# Side-chain replacements in a nanobody against a DUF1203 protein

The target is a DUF1203 domain-containing protein from Actinomycetes.

Target sequence: MSDYLIHPLNERGTGGVAVTAGGGEPLRCCLRYATAGEEMALFNYEQPLPGDGPYQQKGAVFTHAEDCAGPASVTAYPREWVGRPQALRAYDARGWIHPSTHVHDGADPDAAIASVLAHPEVVEAHSHNLGYGCYMFRVTRR

Starting nanobody, numbered sequentially along the chain: QVQLVESGGGLVQVGGSLRLSCVVSGSIFRLYLMGWYRQAPGKRREMVADIENSGDADYAGSVKGRFTISRDNAKKTSYLQMNNVKPEDTGVYYCRLYNDREYWGQGTQVTVSS

The predicted pose of the binder on its target:
Amino acid sequence: MSDYLIHPLNERGTGGVAVTAGGGEPLRCCLRYATAGEEMALFNYEQPLPGDGPYQQKGAVFTHAEDCAGPASVTAYPREWVGRPQALRAYDARGWIHPSTHVHDGADPDAAIASVLAHPEVVEAHSHNLGYGCYMFRVTRR
Amino acid sequence: QVQLVESGGGLVQVGGSLRLSCVVSGSIFRLYLMGWYRQAPGKRREMVADIENSGDADYAGSVKGRFTISRDNAKKTSYLQMNNVKPEDTGVYYCRLYNDREYWGQGTQVTVSS
């Protein structure tokens, strides 16, 4: 088990668009790729940050349309997503971006996450896929 | 409103066994990580055991091989089976749930007597 906690998306996709998975869509509720035929919601998710700062972001995410049990683990990096390049956005207690923010290639995501959380001013970090920039999950120290 | 209710605490003889239960009630969407922590007088609260949604468990070294954590997701319940208890196992045992934030029970006293 890692020294950090993963925060999966923990809300229903209220007001979202119903979508049947083609396969390979990243589900933020359970931190895996969808299998073809799974029923999903696509909605605009406002990523939580402390404070009223200017760094609030929102973007499209997939979740299951129905309730699901969530991921198998919240203390291990999602296995299917290892090797996928990420922008790791570190934030301080005001919700402002911290200079430890960086891109990693996804080969050693535990080391990348540990490097930002080692800064005492960092209270959380958000992982975004490179390319489309989509939000995947956020992490905090354990 | 999420509530964690421990039960099964009490007095147990050295070398004996005790089973703690924790029921999660209220409108909670998912149960990611469940666990048991304990606190002896004058000491910090320490991890005893954690269990993932997958059933994978982790234990403090001092209890490994003597205690077993399990969970029943249909009943929203975790269990701590305490076997071969020792005086150093005495303390208040707290149920913990991680679901985007941490939830704690009020604790149940376990007292190991000779």

All structures and binding effects described here are computed predictions, with no experimental measurement behind them.

Design 1. The nanobody replacements N53Y and D58Y, both in CDR2, give a large predicted loss. In the starting design, N53 hydrogen-bonds to the backbone of target A69 and P71, while D58 rests against target M1. With the two tyrosines the nanobody cannot be placed reliably on the target, so their contacts are unknown. A bulky ring may fit poorly where a short amide reaches a loop backbone, but either replacement could be responsible. The starting design remains the running best.

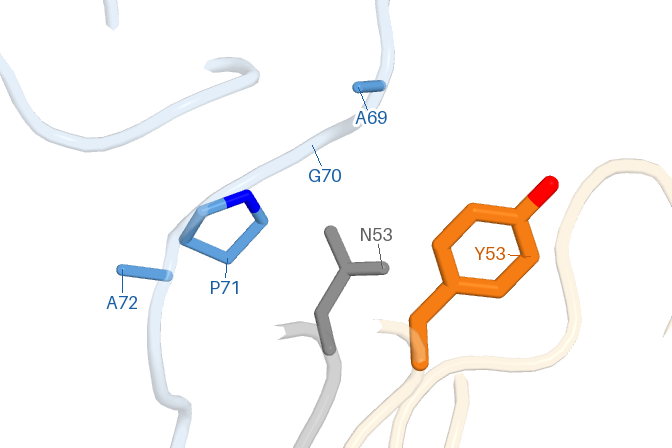
Nanobody replacement N53Y is shown beside target A69, G70, P71 and A72, with the old side chain in gray, the new one in orange and the target residues in blue. The close-ups each come from a single predicted structure, whose polar contacts are dashed; the text follows the consensus of the predictions, so the two can differ.

Design 2. With Y32H, S54K and N99H, one in each CDR, the design is far inferior by the score. Nanobody Y32 originally lies against target P8, N10, P71 and V74, bridging two stretches of the chain, and both it and N99 hydrogen-bond to target N10. Nanobody S54 pairs backbone to backbone with target A72. No dependable model of the new complex emerges. Changing both partners of target N10 may be costly, as may adding a long, charged lysine, and these effects cannot be separated here. None of the replacements is kept.

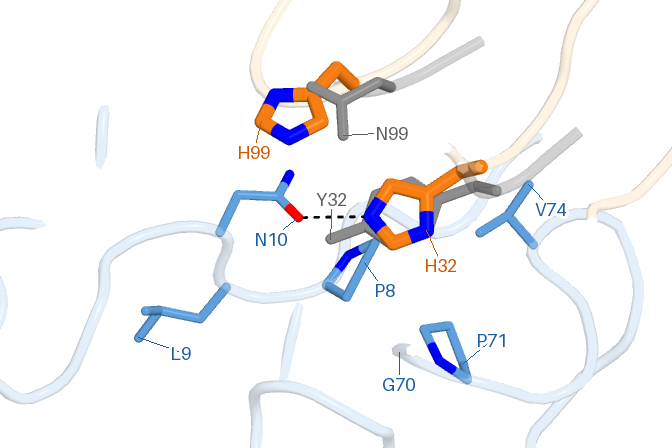
Nanobody replacements Y32H and N99H appear with target P8, L9, N10, G70, P71 and V74.

Design 3. Combining F29L and Y32H in CDR1 leaves predicted binding essentially unchanged. Nanobody F29 contacts target N10, E11, R12 and D67, whereas the smaller leucine settles against target D67 and C68. H32 preserves the packing against target P8 and V74 and the hydrogen bond to N10, but no longer packs against N10 or P71. Elsewhere, nanobody R30 gains contact with target N10, and the backbone of nanobody D100 loses its hydrogen bond to target H7. Histidine is tolerated in this setting, which suggests that Y32H alone does not account for design 2. The starting design stays in place.

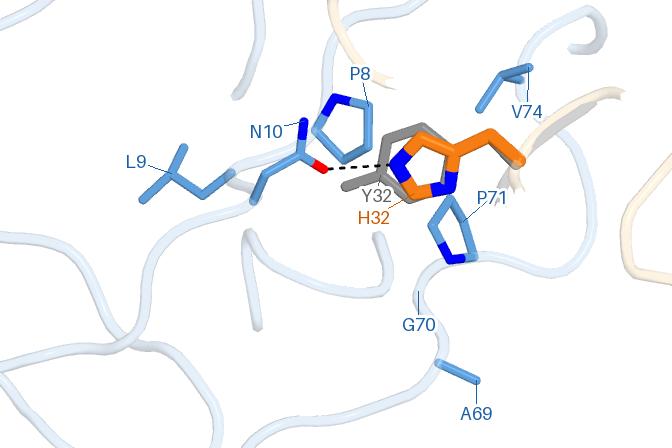
Nanobody replacement Y32H is drawn among target P8, N10, P71, V74 and their neighbors.

Design 4. The nanobody carrying F29Y and Y32H is predicted to bind more weakly than the running best. Y29 retains the phenylalanine's contacts and adds a hydrogen bond to the backbone of target C68, while nanobody R30 gains one to the backbone of target C29. However, H32 now only packs against target P8 and V74, and neither it nor nanobody N99 hydrogen-bonds to target N10. The backbone bond from nanobody D100 to target H7 also goes. This design differs from design 3 only at position 29, so leucine is preferred to tyrosine alongside H32, perhaps because it leaves the bonds to target N10 intact. The pair is dropped.

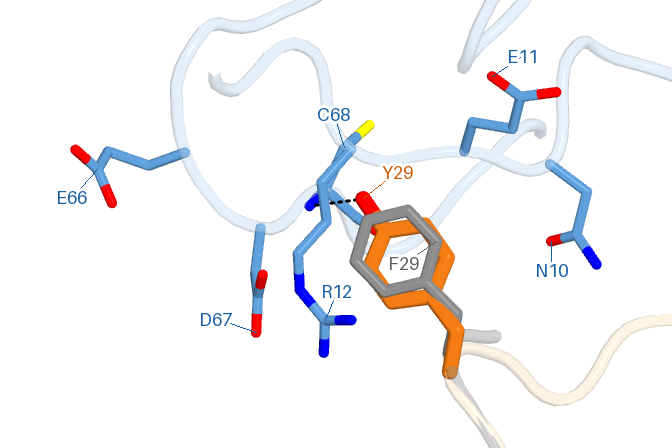
Nanobody replacement F29Y is shown with target N10, E11, R12, E66, D67 and C68.

Design 5. For F29Y together with N53R, the predicted effect is positive. Y29 gives up the phenylalanine's contacts with target N10, E11 and R12, lying against D67 and C68 and hydrogen-bonding to their backbone. Where N53 bonds to the backbone of target A69 and P71, R53 bonds to that of G70 and P71 and also lies against A69 and A72. Arginine plausibly suits this loop because its tip can donate hydrogen bonds to exposed carbonyls while its long stem covers small side chains. Neither replacement is tested alone, so the gain belongs to the pair. This design becomes the running best.

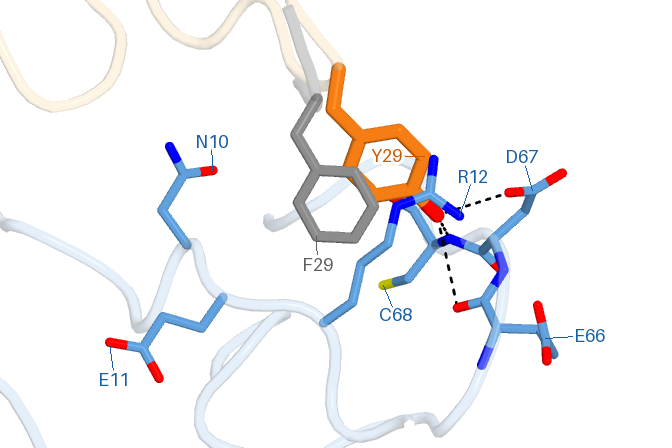
Target N10 to R12 and E66 to C68 are drawn around nanobody replacement F29Y.

Design 6. Y29G and R53Y produce a large predicted loss against the new running best. Glycine removes the side chain that engages target D67 and C68, and it makes CDR1 more flexible. Tyrosine puts a rigid ring where arginine follows the target loop from A69 to A72. The resulting binding mode is too uncertain to interpret. Both designs containing Y53 fare badly, which hints at a poor fit, although each carries another replacement. Design 5 remains the running best.

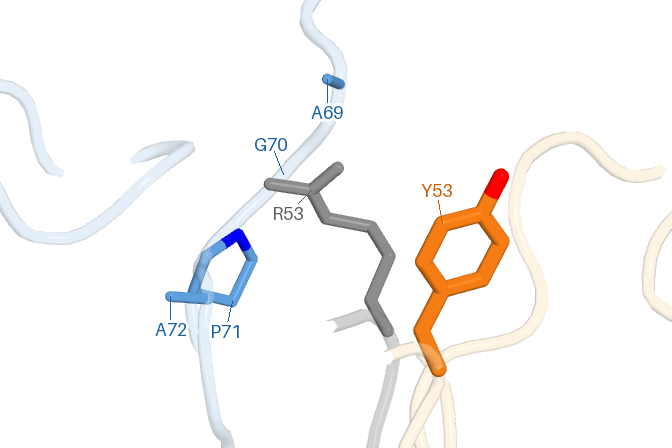
Nanobody replacement R53Y is seen next to target A69 through A72.

Design 7. The predicted effect of R30F with Y98A is strongly negative. In the running best, R30 hydrogen-bonds to the backbone of target L9 and C68 and touches A69. Y98, in CDR3, lies against target L5, H7 and V74 and hydrogen-bonds to H7 and to the backbone of the strand residue I6. The variant has no trustworthy placement, but chemistry suggests two costs: the phenylalanine side chain cannot donate hydrogen bonds, and alanine is too small to fill the space of a tyrosine. Both replacements are discarded.

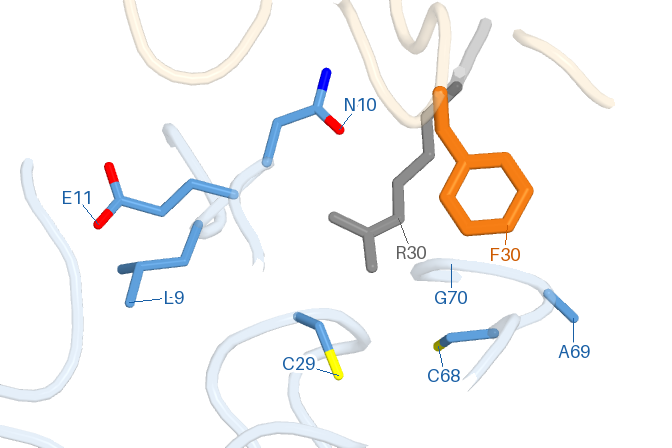
Nanobody replacement R30F appears with nearby target residues including L9, N10, C68 and A69.

Design 8. A design with R30A, E52R and D58L is predicted to bind much more weakly. Nanobody E52 ordinarily sits against target M1, S73 and T75, hydrogen-bonding to S73 and T75 and to the backbone of V74 and T75. A carboxylate is well suited to accepting bonds from hydroxyls and backbone amides, a role that arginine cannot take over. The other replacements remove the long side chain near target L9 and C68 and the acid beside target M1. Since no convincing complex is modelled, disruption of the E52 network is only one possible cause. The running best is unchanged.

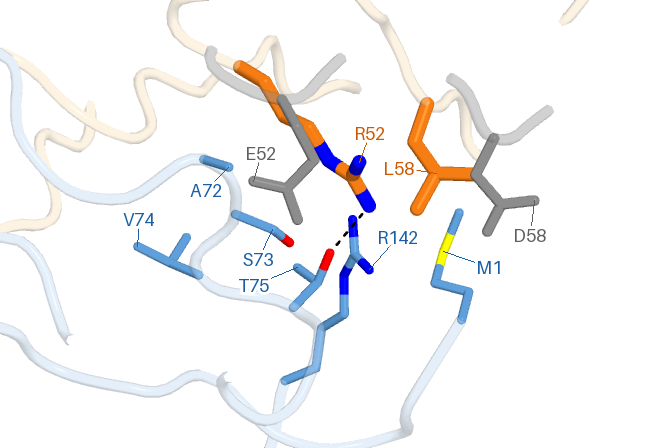
Nanobody replacements E52R and D58L are shown with target M1, A72, S73, V74, T75 and R142.

Design 9. Y29S and Y98H make the design inferior by the score. Serine keeps a hydroxyl but apparently lacks the reach to engage target D67 and C68, and it makes no lasting contact. H98 preserves the tyrosine's packing and its bond to the backbone of target I6, but loses the hydrogen bond to target H7. The surrounding interface also adjusts: among other changes, nanobody D58 gains a salt bridge to target R142, while nanobody R30 and R53 lose contacts with target L9 and A72, respectively. Shortening either tyrosine could explain the loss, and both tyrosines stay in the running best.

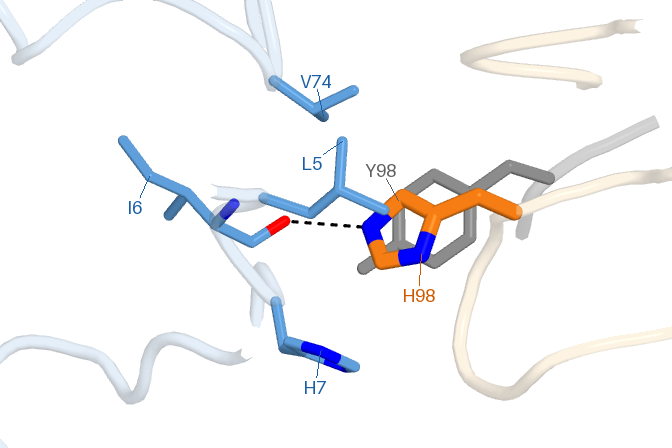
Target L5, I6, H7 and V74 are drawn beside nanobody replacement Y98H.

Design 10. Introducing D50Y, E52H and R53K into CDR2 brings a large predicted loss. Tyrosine removes the charge with which nanobody D50 forms a salt bridge to target R142. Histidine is unlikely to reproduce the glutamate's bonds to target S73, V74 and T75. Lysine keeps the charge of R53 but lacks its broad, flat hydrogen-bonding group. The new contacts cannot be established, so the loss is not assigned to any one position, and the design is set aside.

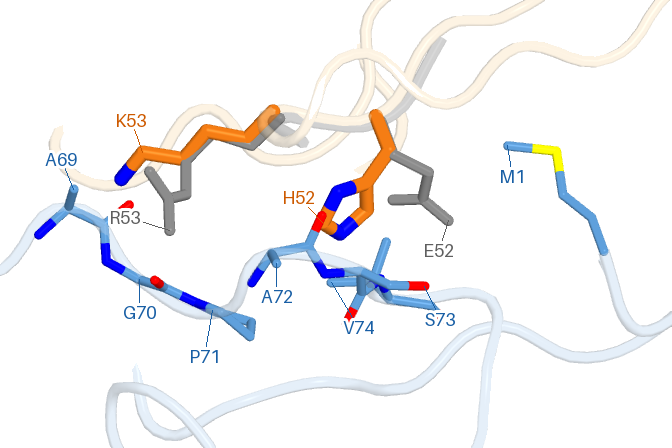
Nanobody replacements E52H and R53K are overlaid on the earlier design's pose, with target M1 and A69 through V74.

Design 11. With Y29L, Y32P and E52V, the nanobody is far inferior by the score. All three original side chains make hydrogen bonds: Y29 to the backbone of target D67 and C68, Y32 to target N10, and E52 to target S73 through T75. Their nonpolar replacements cannot do so, and proline may also distort CDR1. The prediction does not settle on a binding geometry. Because L29 is tolerated in design 3, suspicion falls more on P32 and V52, though the background differs. Nothing is carried forward.

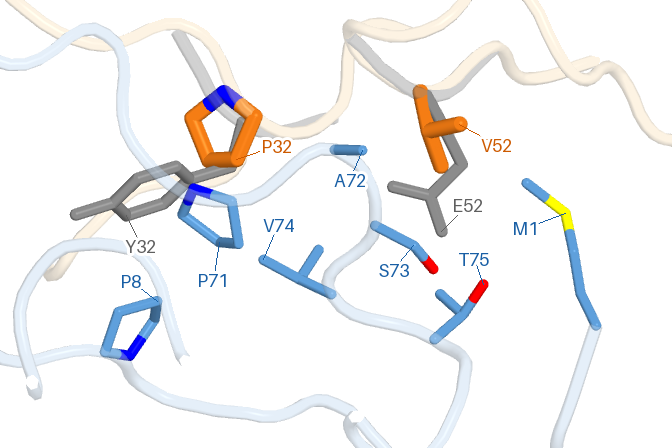
Nanobody replacements Y32P and E52V, superimposed on the earlier design's pose, appear with target M1, P8 and P71 through T75.

Design 12. R30W combined with E52I has a strongly negative predicted effect. Tryptophan substitutes a wide, rigid ring for the flexible arginine that reaches the backbone of target L9 and C68. Isoleucine offers no side-chain partner to the hydroxyls of target S73 and T75. There is no reliable complex to inspect, but the outcome fits the idea that hydrophobic bulk cannot stand in for these polar contacts. Design 5 is still the running best.

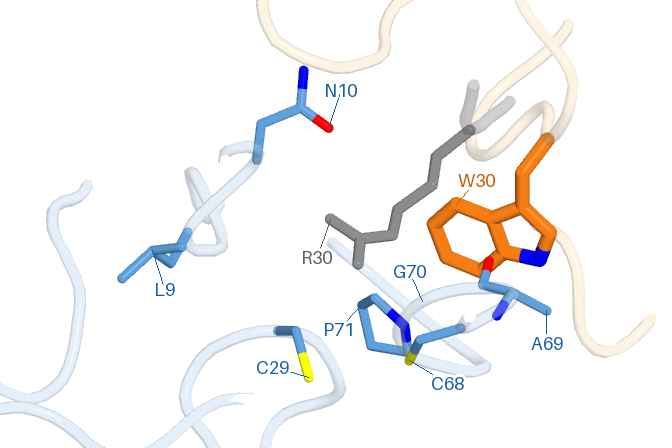
Nanobody replacement R30W is placed on the earlier design's pose, near target L9, N10, C29 and C68 through P71.

Design 13. The replacements Y29F, S54N and D100N yield a predicted gain. F29 still lies against target D67 and C68, without the tyrosine's hydrogen bonds. N54 keeps the serine's packing and backbone pairing with target A72. Nanobody D100 only grazes target H7 and N10 in the running best, whereas N100 rests against H7 and hydrogen-bonds to N10 and the backbone of P8. An amide can donate a hydrogen bond to a carbonyl, which a carboxylate cannot, so D100N is an attractive explanation, although it is not isolated. Elsewhere, nanobody D58 gains a salt bridge to target R142 and nanobody Y32 gains packing against target N10. Nanobody R30 leaves target L9 and A69 for the backbone of N10, while nanobody N99 loses its bond to that residue. All three replacements enter the running best.

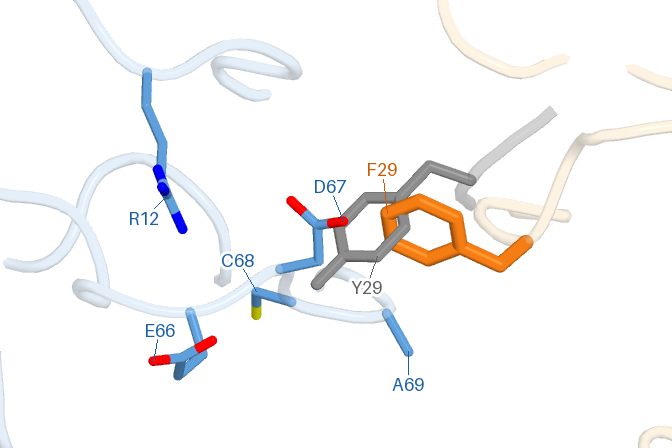
Nanobody replacement Y29F is shown with target R12, E66, D67, C68 and A69.

Design 14. The design bearing F29W, Y32N and A57Q is predicted to bind far more weakly than design 13. Asparagine can form hydrogen bonds, but it is probably too short to span target P8, N10, P71 and V74 as Y32 does. Tryptophan adds bulk where F29 meets target D67 and C68, and glutamine enlarges A57, which only brushes target M1. The variant's position on the target is unresolved, leaving the cause uncertain. Design 13 remains the running best.

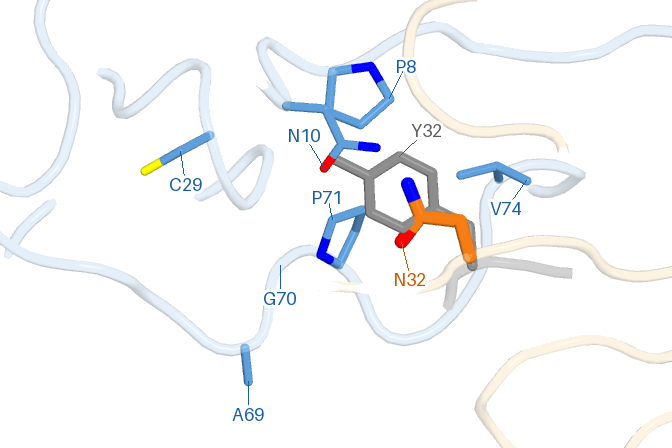
Nanobody replacement Y32N is drawn with target residues including P8, N10, P71 and V74.

Design 15. With F29Y and R30Q, the design is superior by the score. Y29 extends the phenylalanine's packing from target D67 and C68 to A69, this time without hydrogen bonds. Q30 keeps the arginine's contact with target N10 and its bond to the backbone of C68, but loses the bond to the N10 backbone. Nanobody Y32 also stops packing against target N10. Glutamine's ability to serve here suggests that a hydrogen-bond donor matters more than a positive charge, though these modest contact changes do not clearly explain the gain. Both replacements are kept.

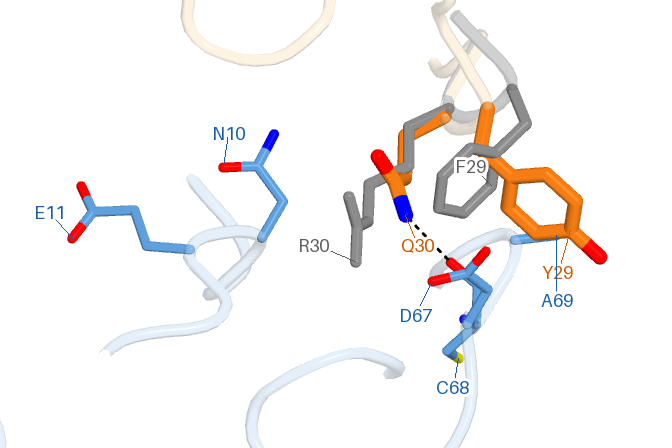
Nanobody replacements R30Q and F29Y appear with target N10, E11, D67, C68 and A69.

Design 15 is the best overall. It carries F29Y, R30Q, N53R, S54N and D100N relative to the starting nanobody, is predicted to bind much more tightly, and has a confidently modelled interface.

Final nanobody: QVQLVESGGGLVQVGGSLRLSCVVSGSIYQLYLMGWYRQAPGKRREMVADIERNGDADYAGSVKGRFTISRDNAKKTSYLQMNNVKPEDTGVYYCRLYNNREYWGQGTQVTVSS

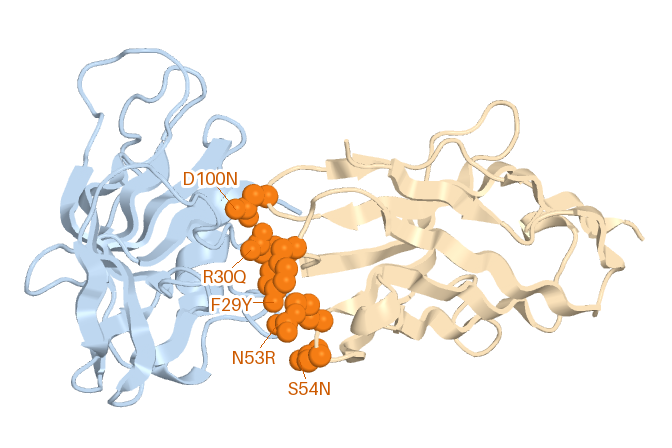
The whole final complex is shown with the target in pale blue, the nanobody in pale orange and the side chains that differ from the start as orange spheres.

Against this target, the predictions favor a binder that combines aromatic packing with hydrogen bonds to exposed loop backbone. Nanobody Y32 bridges target P8 and N10 to the loop around P71 and V74, and nanobody Y98 covers target L5 to H7. Histidine can substitute at position 32 in one setting, without benefit. Position 29 favors a side chain large enough to reach target D67 and C68, with the choice among tyrosine, phenylalanine and leucine depending on its neighbors.

The favored polar residues on the nanobody are E52 for target S73 through T75, the acids D50 and D58 for target R142, and R53 for the target loop from A69 to A72. Neutral amides suit nanobody position 30, facing target N10 and C68, and position 100, facing target H7, P8 and N10. Serine and asparagine at position 54 both preserve the backbone pairing with target A72.

The predictions disfavor designs that replace nanobody E52, put tyrosine at 50, 53 or 58, shrink 29 to glycine or serine, place alanine or an aromatic ring at 30, or remove the ring at 32 or 98. Because these replacements all occur in combinations, they are cautions drawn from whole designs, and their individual costs remain uncertain.